The target was an IrrE N-terminal-like domain-containing protein, or possibly one domain of it. Its site was a largely hydrophobic helical surface, edged by charged and polar side chains and flanked by loops.

Target sequence: MDKVKIGGIVYSVEIKEDLVGHTGNWGETNLKKTTIVLDSNMSKQRTDQTLVHEIVHGIFEEAGFEQDEDKVNRLGIVLYQVLKDNDFSFLRDERIINTKDGPYVVD

Starting design, a 68-residue minibinder with two helices: NLEQELRRLLFEVVSILQQIAEVFAAGPTPANEARFDDLLERLEDTAQRINVVQRAMRAEAAAEGEQN

The predicted pose of the binder on its target:
Amino acid sequence: MDKVKIGGIVYSVEIKEDLVGHTGNWGETNLKKTTIVLDSNMSKQRTDQTLVHEIVHGIFEEAGFEQDEDKVNRLGIVLYQVLKDNDFSFLRDERIINTKDGPYVVD
Amino acid sequence: NLEQELRRLLFEVVSILQQIAEVFAAGPTPANEARFDDLLERLEDTAQRINVVQRAMRAEAAAEGEQN
């Protein structure tokens, strides 16, 4: 993934060699430049987890909510867990009918 | 059964996330911030319940393997 849309704003996703060595951080979100940068030397699982965390920073910013590292971390952990461990492809299935009570899968 | 409960919990997560998206779209007021805090706690609780169900499913599979 090399970009993600957050609140109608396109954030670029970039990999930087040894980001940890330069900044002390595994990932960074630059809100002014709309850029998410991730360290190059992480496992895929850790990279994906860090990306979700940085995306949540972008979500808070674009919604106008104050950056709160505790809430960002808590939401990011749950989002990563649920998305990683389960199959949500049914949400993009053409058989899904959207209703006021939420999405349904048509047999 | 555990599979049905897991499915129910996953749809609950989707519902909670949709409500969170609505709160974010409405913007940061004291009421909306309080609503988000409540939704986040409910999401965390639902995720914990998912973990419990998944652990029970894994324990059931492991017990079957030991019997063979």

All structures and effects on binding described here were computed, so they are plausible guesses rather than measurements.

At one end of the starting interface, binder Phe24, Pro28 and Phe36 gathered around target Phe60 and Phe65. In the middle, binder Leu40 and Leu43 covered target Leu75 and Val78, while binder Asp37 and Glu44 formed salt bridges with target Lys71 and Arg74. At the other end, binder Leu10, Val13 and Val14 met target Asn86, Val82 and Phe88. Each trial was built on, and compared with, the best design so far, called the working design.

Trial 1 combined L43F and Q54K, and due to these replacements the predicted interaction was reinforced. In the binder's second helix, Leu43 had rested only on target Val78, whereas Phe43 also reached Leu75, Leu79 and Val82. Binder Gln54 had grazed target Asp85 and Asn86, whereas Lys54 hydrogen-bonded to the Asp85 backbone and to Asn86. Binder Ala47 lost its contacts. Fuller hydrophobic packing, the new hydrogen bonds or both could explain the gain, and both replacements were kept.

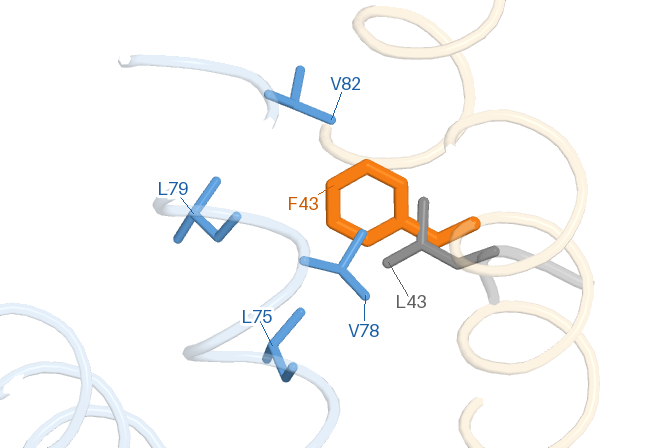
L43F beside target Leu75, Val78, Leu79 and Val82, with the old side chain in gray, the new one in orange and target residues in blue. Here and below, any dashes link polar atoms that lie close in one sampled model; the text goes by what most predictions agree on, which may be fewer bonds.

Here is what I20F did to the binder in trial 2: it raised the predicted affinity. Ile20, in the first helix, had made no lasting contact, but Phe20 reached target Leu75. The larger ring presumably buried enough hydrophobic surface to outweigh the loosening of binder Leu17 from target Leu79 and of binder Glu33 from target Phe65. I20F joined the working design.

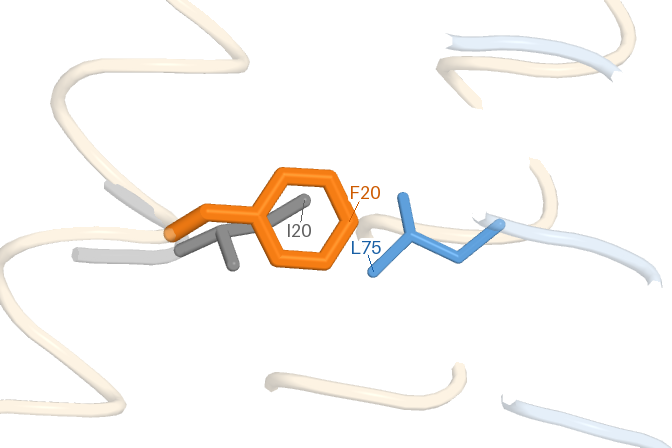
I20F beside target Leu75.

Carrying L17K in trial 3, the binder was severely impaired in predicted binding relative to the working design. Leu17, in the first helix, had only brushed target Leu79, yet with lysine there the binder could not be placed reliably. A charge facing this hydrophobic surface was probably costly, however light the original contact. Leu17 stayed.

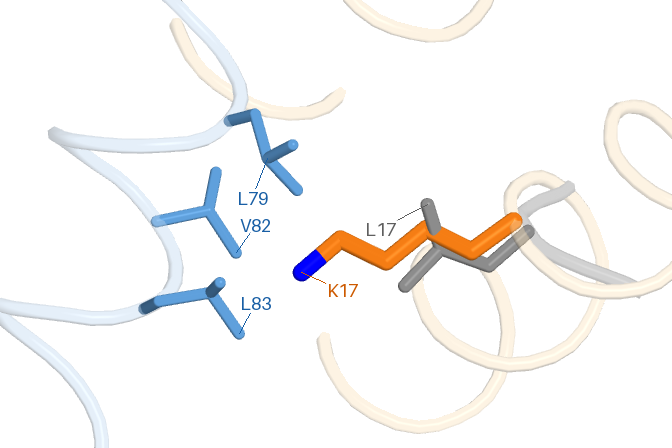
L17K laid onto the earlier design's pose, with target Leu79, Val82 and Leu83.

The takeaway for L17Q with L40Y, in trial 4, was that modelled binding deteriorated sharply. Binder Leu17 had lain near target Leu79, and binder Leu40, in the second helix, against target Arg74 and Leu75. The variant had no dependable binding arrangement and was dropped. Polarity at position 17 would fit the previous trial, but the bulky tyrosine could also have been responsible.

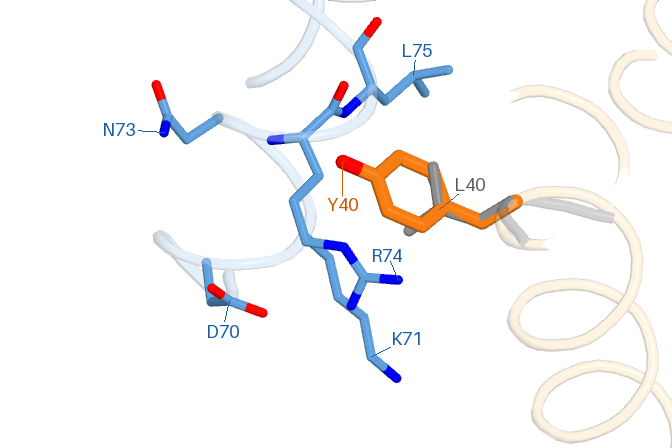
L40Y laid onto the earlier design's pose, with target Asp70, Lys71, Asn73, Arg74 and Leu75.

In trial 5, the interaction made by the L10E variant was predicted to gain strength over the working design. Leu10, in the first helix, had leaned on target Asn86 and Phe88, while Glu10 only skimmed Asn86. Binder Val13 and Val14 also let go of target Phe88, and binder Lys54 lost its hydrogen bond to the target Asp85 backbone. These losses did not explain the gain, though a polar residue may simply suit this edge of the interface. L10E was carried forward.

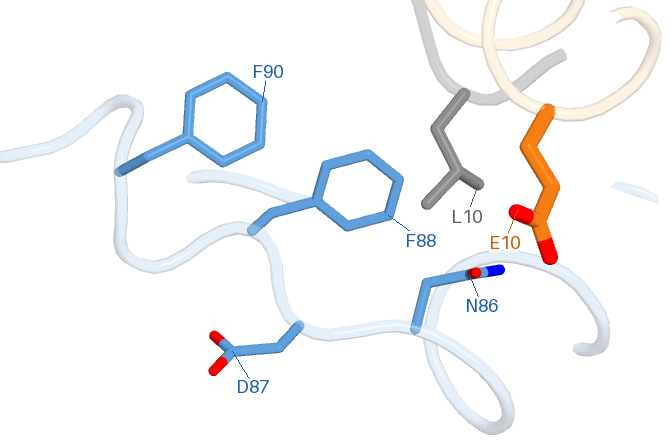
L10E beside target Asn86, Asp87, Phe88 and Phe90.

The computed affinity conferred by Q48R and E64R in trial 6 roughly equalled that of the working design. Neither second-helix position engaged the target steadily before or after, which probably explains why the extra positive charge mattered so little. The pair was not adopted.

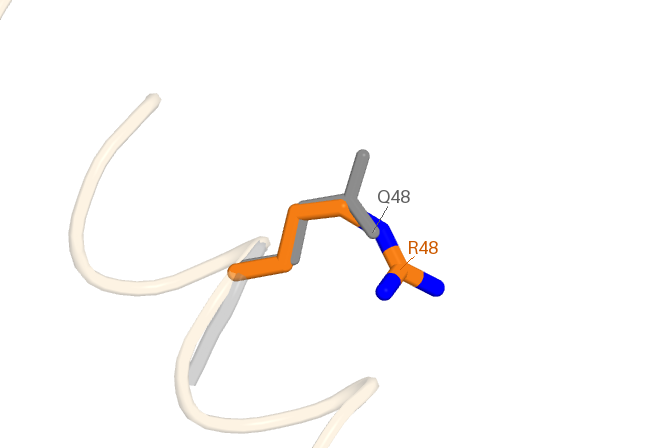
Q48R, with no target residue near enough to be drawn.

Trial 7 paired L40T with E44Q, and due to this pair the modelled interaction was badly undermined. Binder Leu40 had nestled against target Lys71, Arg74 and Leu75, while binder Glu44 had touched target Val78 and formed the salt bridge with Arg74. No trustworthy placement emerged for the variant, which was discarded. Threonine offers less hydrophobic surface and suits helices less well than leucine, and glutamine lacks the charge for a salt bridge, so either could have contributed.

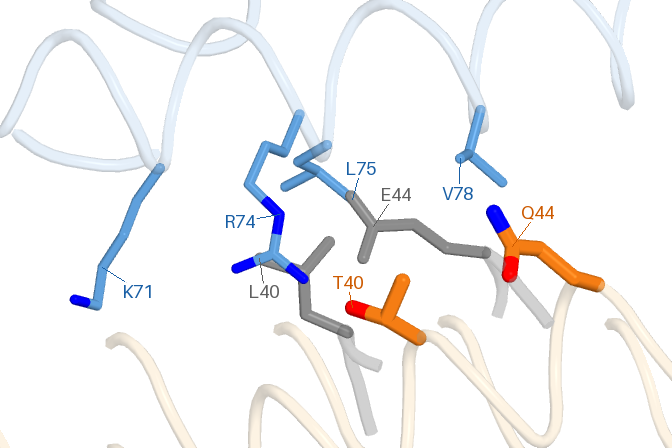
L40T and E44Q beside target Lys71, Arg74, Leu75 and Val78.

Carrying the reversions E10L and F43L in trial 8, the binder was expected to bind less well than the working design. Binder Leu10 met target Asn86, Phe88 and Phe90, and its neighbours also gained packing there. Binder Leu43, however, kept only target Val78, giving up Leu75, Leu79 and Val82, and other losses included the hydrogen bond from binder Asn51 to target Gln81. This agreed with trials 1 and 5 without separating the two effects. Glu10 and Phe43 remained.

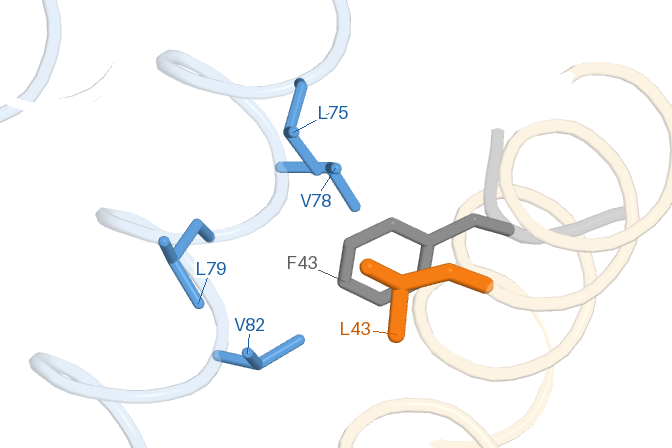
F43L beside target Leu75, Val78, Leu79 and Val82.

For E66L, in trial 9, the takeaway was that predicted binding held about steady. Near the end of the binder's second helix, neither glutamate nor leucine made a stable contact, so the added hydrophobic surface apparently had nothing to cover. The working design was left as it was.

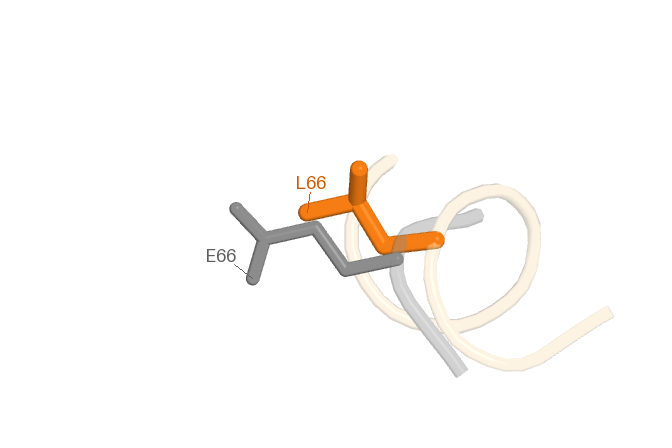
E66L, with no target residue close enough to show.

In trial 10, the modelled interaction made by the variant with A21N and V23F lost strength against the working design. In the first helix, Asn21 pressed against target Asp101, which alanine had hardly reached, and Phe23 lay on target Phe65 as valine had. Binder Lys54 regained its bond to the target Asp85 backbone, but the salt bridge from binder Asp37 to target Lys71 disappeared, along with some packing on Lys71 and Arg74. Those central losses may have outweighed the gains, and neither replacement was kept.

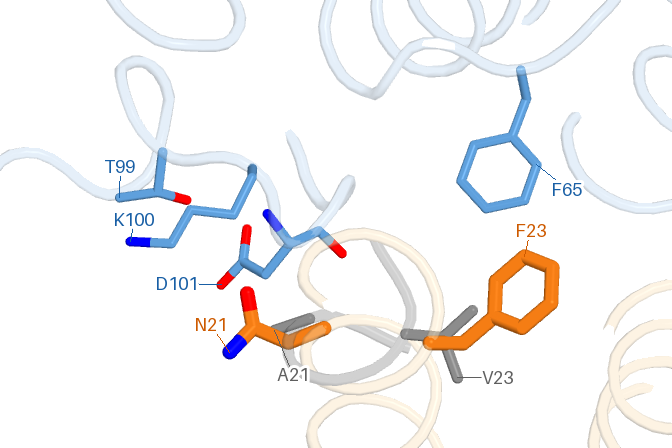
A21N and V23F beside target Phe65, Thr99, Lys100 and Asp101.

The predicted affinity conferred by F24Y in trial 11 trailed far behind that of the working design. Phe24, late in the first helix, had sat among target Ile59, Phe60, Ala63 and Phe65, whereas the tyrosine variant could not be positioned with confidence. The only addition was a hydroxyl, which suggests that this hydrophobic pocket lacked the room or a hydrogen-bond partner for it. Phe24 was retained.

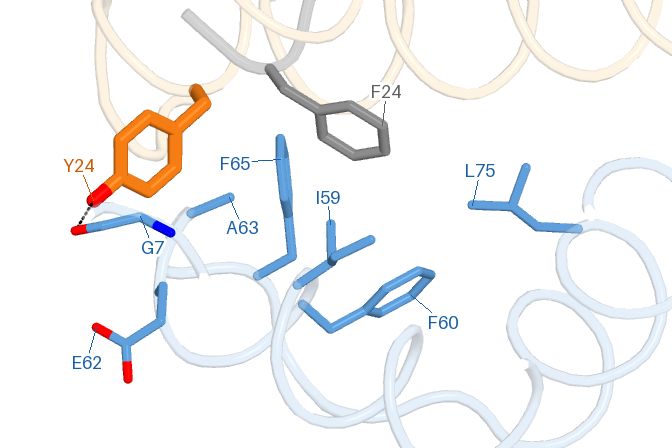
F24Y beside target Gly7, Ile59, Phe60, Glu62, Ala63, Phe65 and Leu75.

With D45R, in trial 12, the computed interaction was essentially undisturbed. Although it adjoined Glu44 in the binder's second helix, position 45 had no persistent target contact with either side chain, so even a charge reversal seemed tolerable. It was not carried forward.

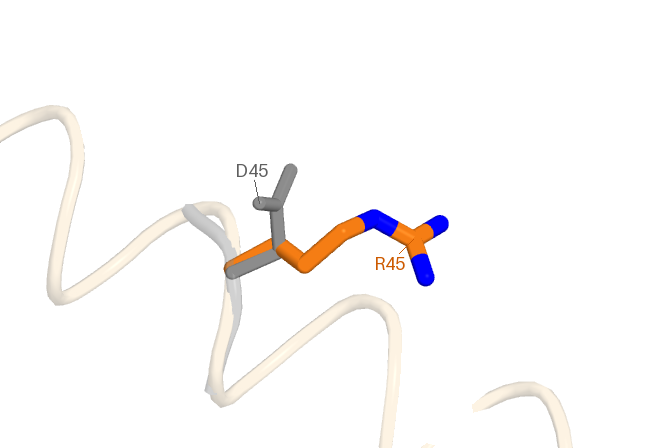
D45R, with no target residue within drawing range.

Here is what L40E and E44Q did in trial 13: they lowered the predicted affinity drastically. The pair removed binder Leu40 from its seat on target Lys71, Arg74 and Leu75 and neutralized the binder's salt-bridge partner for Arg74, leaving no reliable complex. Moving the negative charge to position 40 was apparently no substitute, perhaps because it then faced hydrophobic Leu75. The variant was set aside.

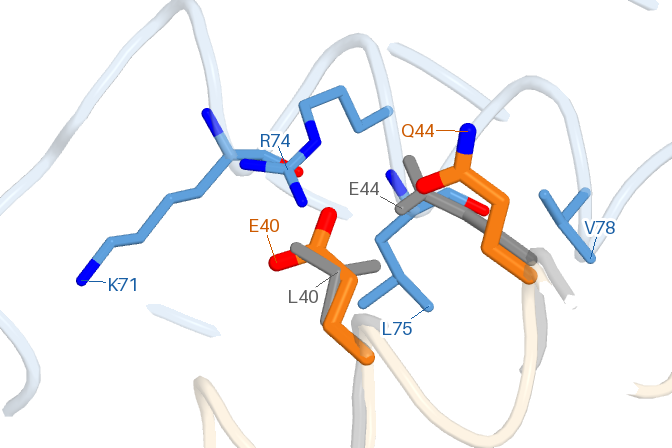
L40E and E44Q laid onto the earlier design's pose, with target Lys71, Arg74, Leu75 and Val78.

Carrying P28D and L40D in trial 14, the binder was greatly impaired in modelled binding relative to the working design. Pro28, in the loop between the binder's helices, had rested on target Gly64 and Phe65, and binder Leu40 had covered target Leu75 beside Lys71 and Arg74. The variant's placement was uncertain, and it was rejected. Short, charged aspartates probably could not replace this nonpolar packing, though each one's share was unresolved.

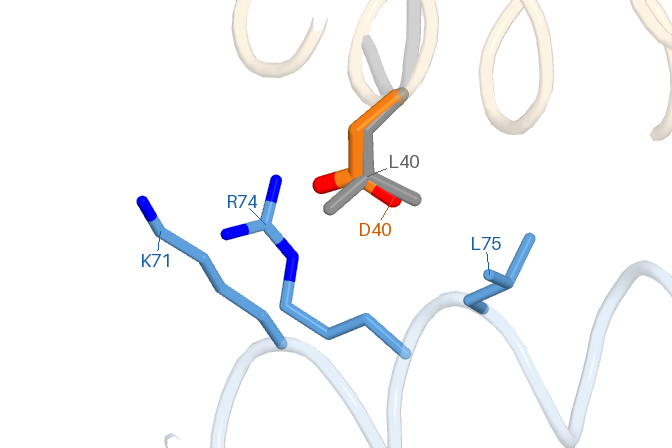
L40D laid onto the earlier design's pose, with target Lys71, Arg74 and Leu75.

The takeaway for A26G in trial 15 was that expected binding stayed about level. Neither residue held a target contact at this position, at the end of the binder's first helix, where glycine's flexibility may have cost little. Ala26 stayed.

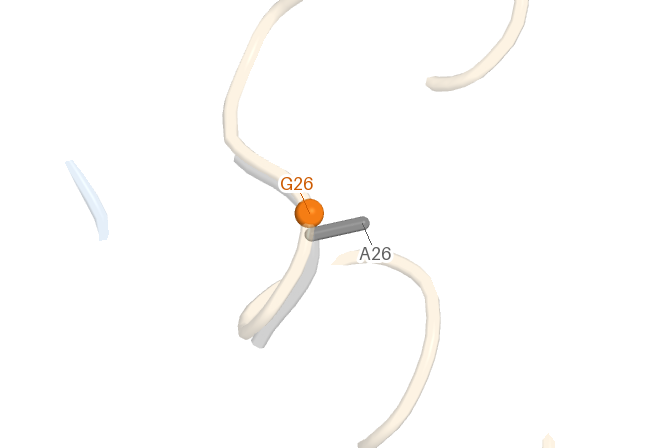
A26G, with no target residue near enough to appear.

In trial 16, the predicted interaction made by the Q48R variant kept roughly the strength of the working design. As in trial 6, neither glutamine nor arginine at this binder position found a steady partner on the target. The replacement was not taken up.

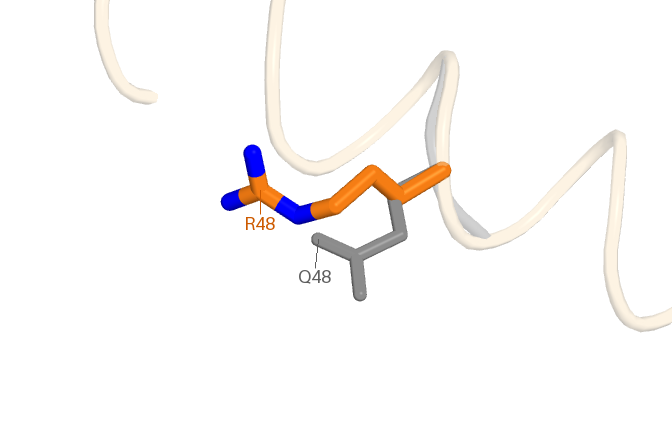
Q48R, with no target residue close enough to be drawn.

The computed affinity conferred by E44P and K54Q in trial 17 fell far short of that of the working design. The binder adopted a different pose, in which Pro44 touched target Val78 and Val82 and the salt bridge to Arg74 was gone. Binder Lys54 had grazed target Asp85, while Gln54 instead grazed Asp87 and Phe90. Proline removes the charge and tends to distort helices, making it the likelier cause, though it was not tested alone. Both replacements were dropped.

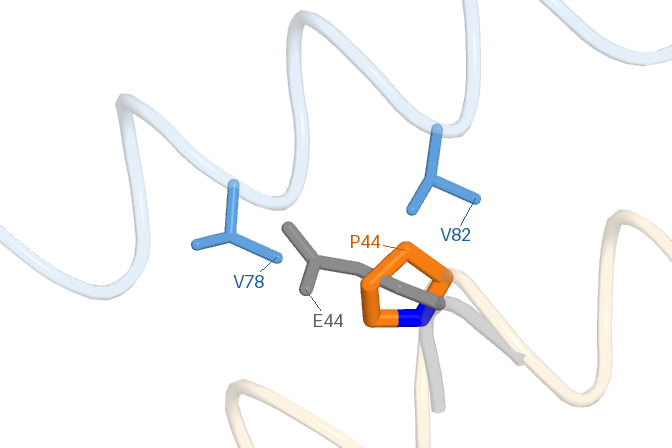
E44P with the old binder laid onto the new pose, beside target Val78 and Val82.

Due to P28M, in trial 18, the predicted interaction was undermined. In the binder's loop, Met28 still touched target Phe65 but exchanged Gly64 for Glu66. Binder Glu33 gained a salt bridge with target Lys71, and binder Phe36 reached target Phe65, so the contacts did not readily explain the decline. Proline's rigidity may have helped shape the loop, and Pro28 was retained.

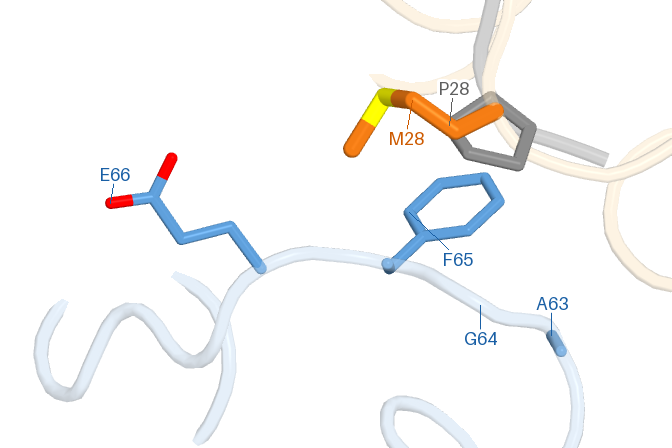
P28M beside target Ala63, Gly64, Phe65 and Glu66.

The best design overall was the one reached in trial 5, carrying L10E, I20F, L43F and Q54K. It was predicted to bind far better than the starting design, with a confidently modelled interface.

Final sequence: NLEQELRRLEFEVVSILQQFAEVFAAGPTPANEARFDDLLERFEDTAQRINVVKRAMRAEAAAEGEQN

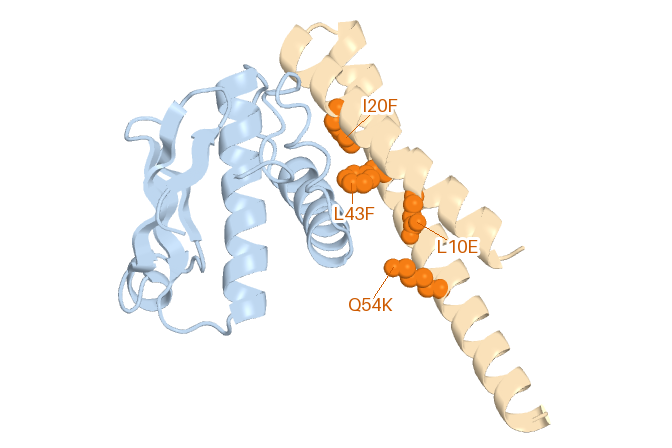
The whole final complex, with the target in pale blue, the binder in pale orange and the side chains that differ from the start as orange spheres.

Against this target, the predictions favored a hydrophobic binder face rich in phenylalanine. Phe24 occupied the pocket formed by target Ile59, Phe60, Ala63 and Phe65, binder Phe20 and Phe36 met target Leu75, and binder Phe43 spanned target Leu75, Val78, Leu79 and Val82. Binder Val13, Val23, Leu40 and Leu17, the last lying on target Phe88 in the final model, completed the face, with proline preferred at loop position 28. Along the border, the favored design held acidic Asp37 and Glu44 opposite target Lys71 and Arg74, a hydrogen bond from Asn51 to target Gln81, and glutamate rather than leucine at position 10.

The predictions disfavored a charge at binder position 17 and a hydroxyl on Phe24. They also went strongly against every variant that replaced Leu40 or Glu44, although neither was changed alone. Replacements away from the interface, at binder positions 26, 45, 48, 64 and 66, made little predicted difference, and extra contacts alone did not guarantee better computed binding.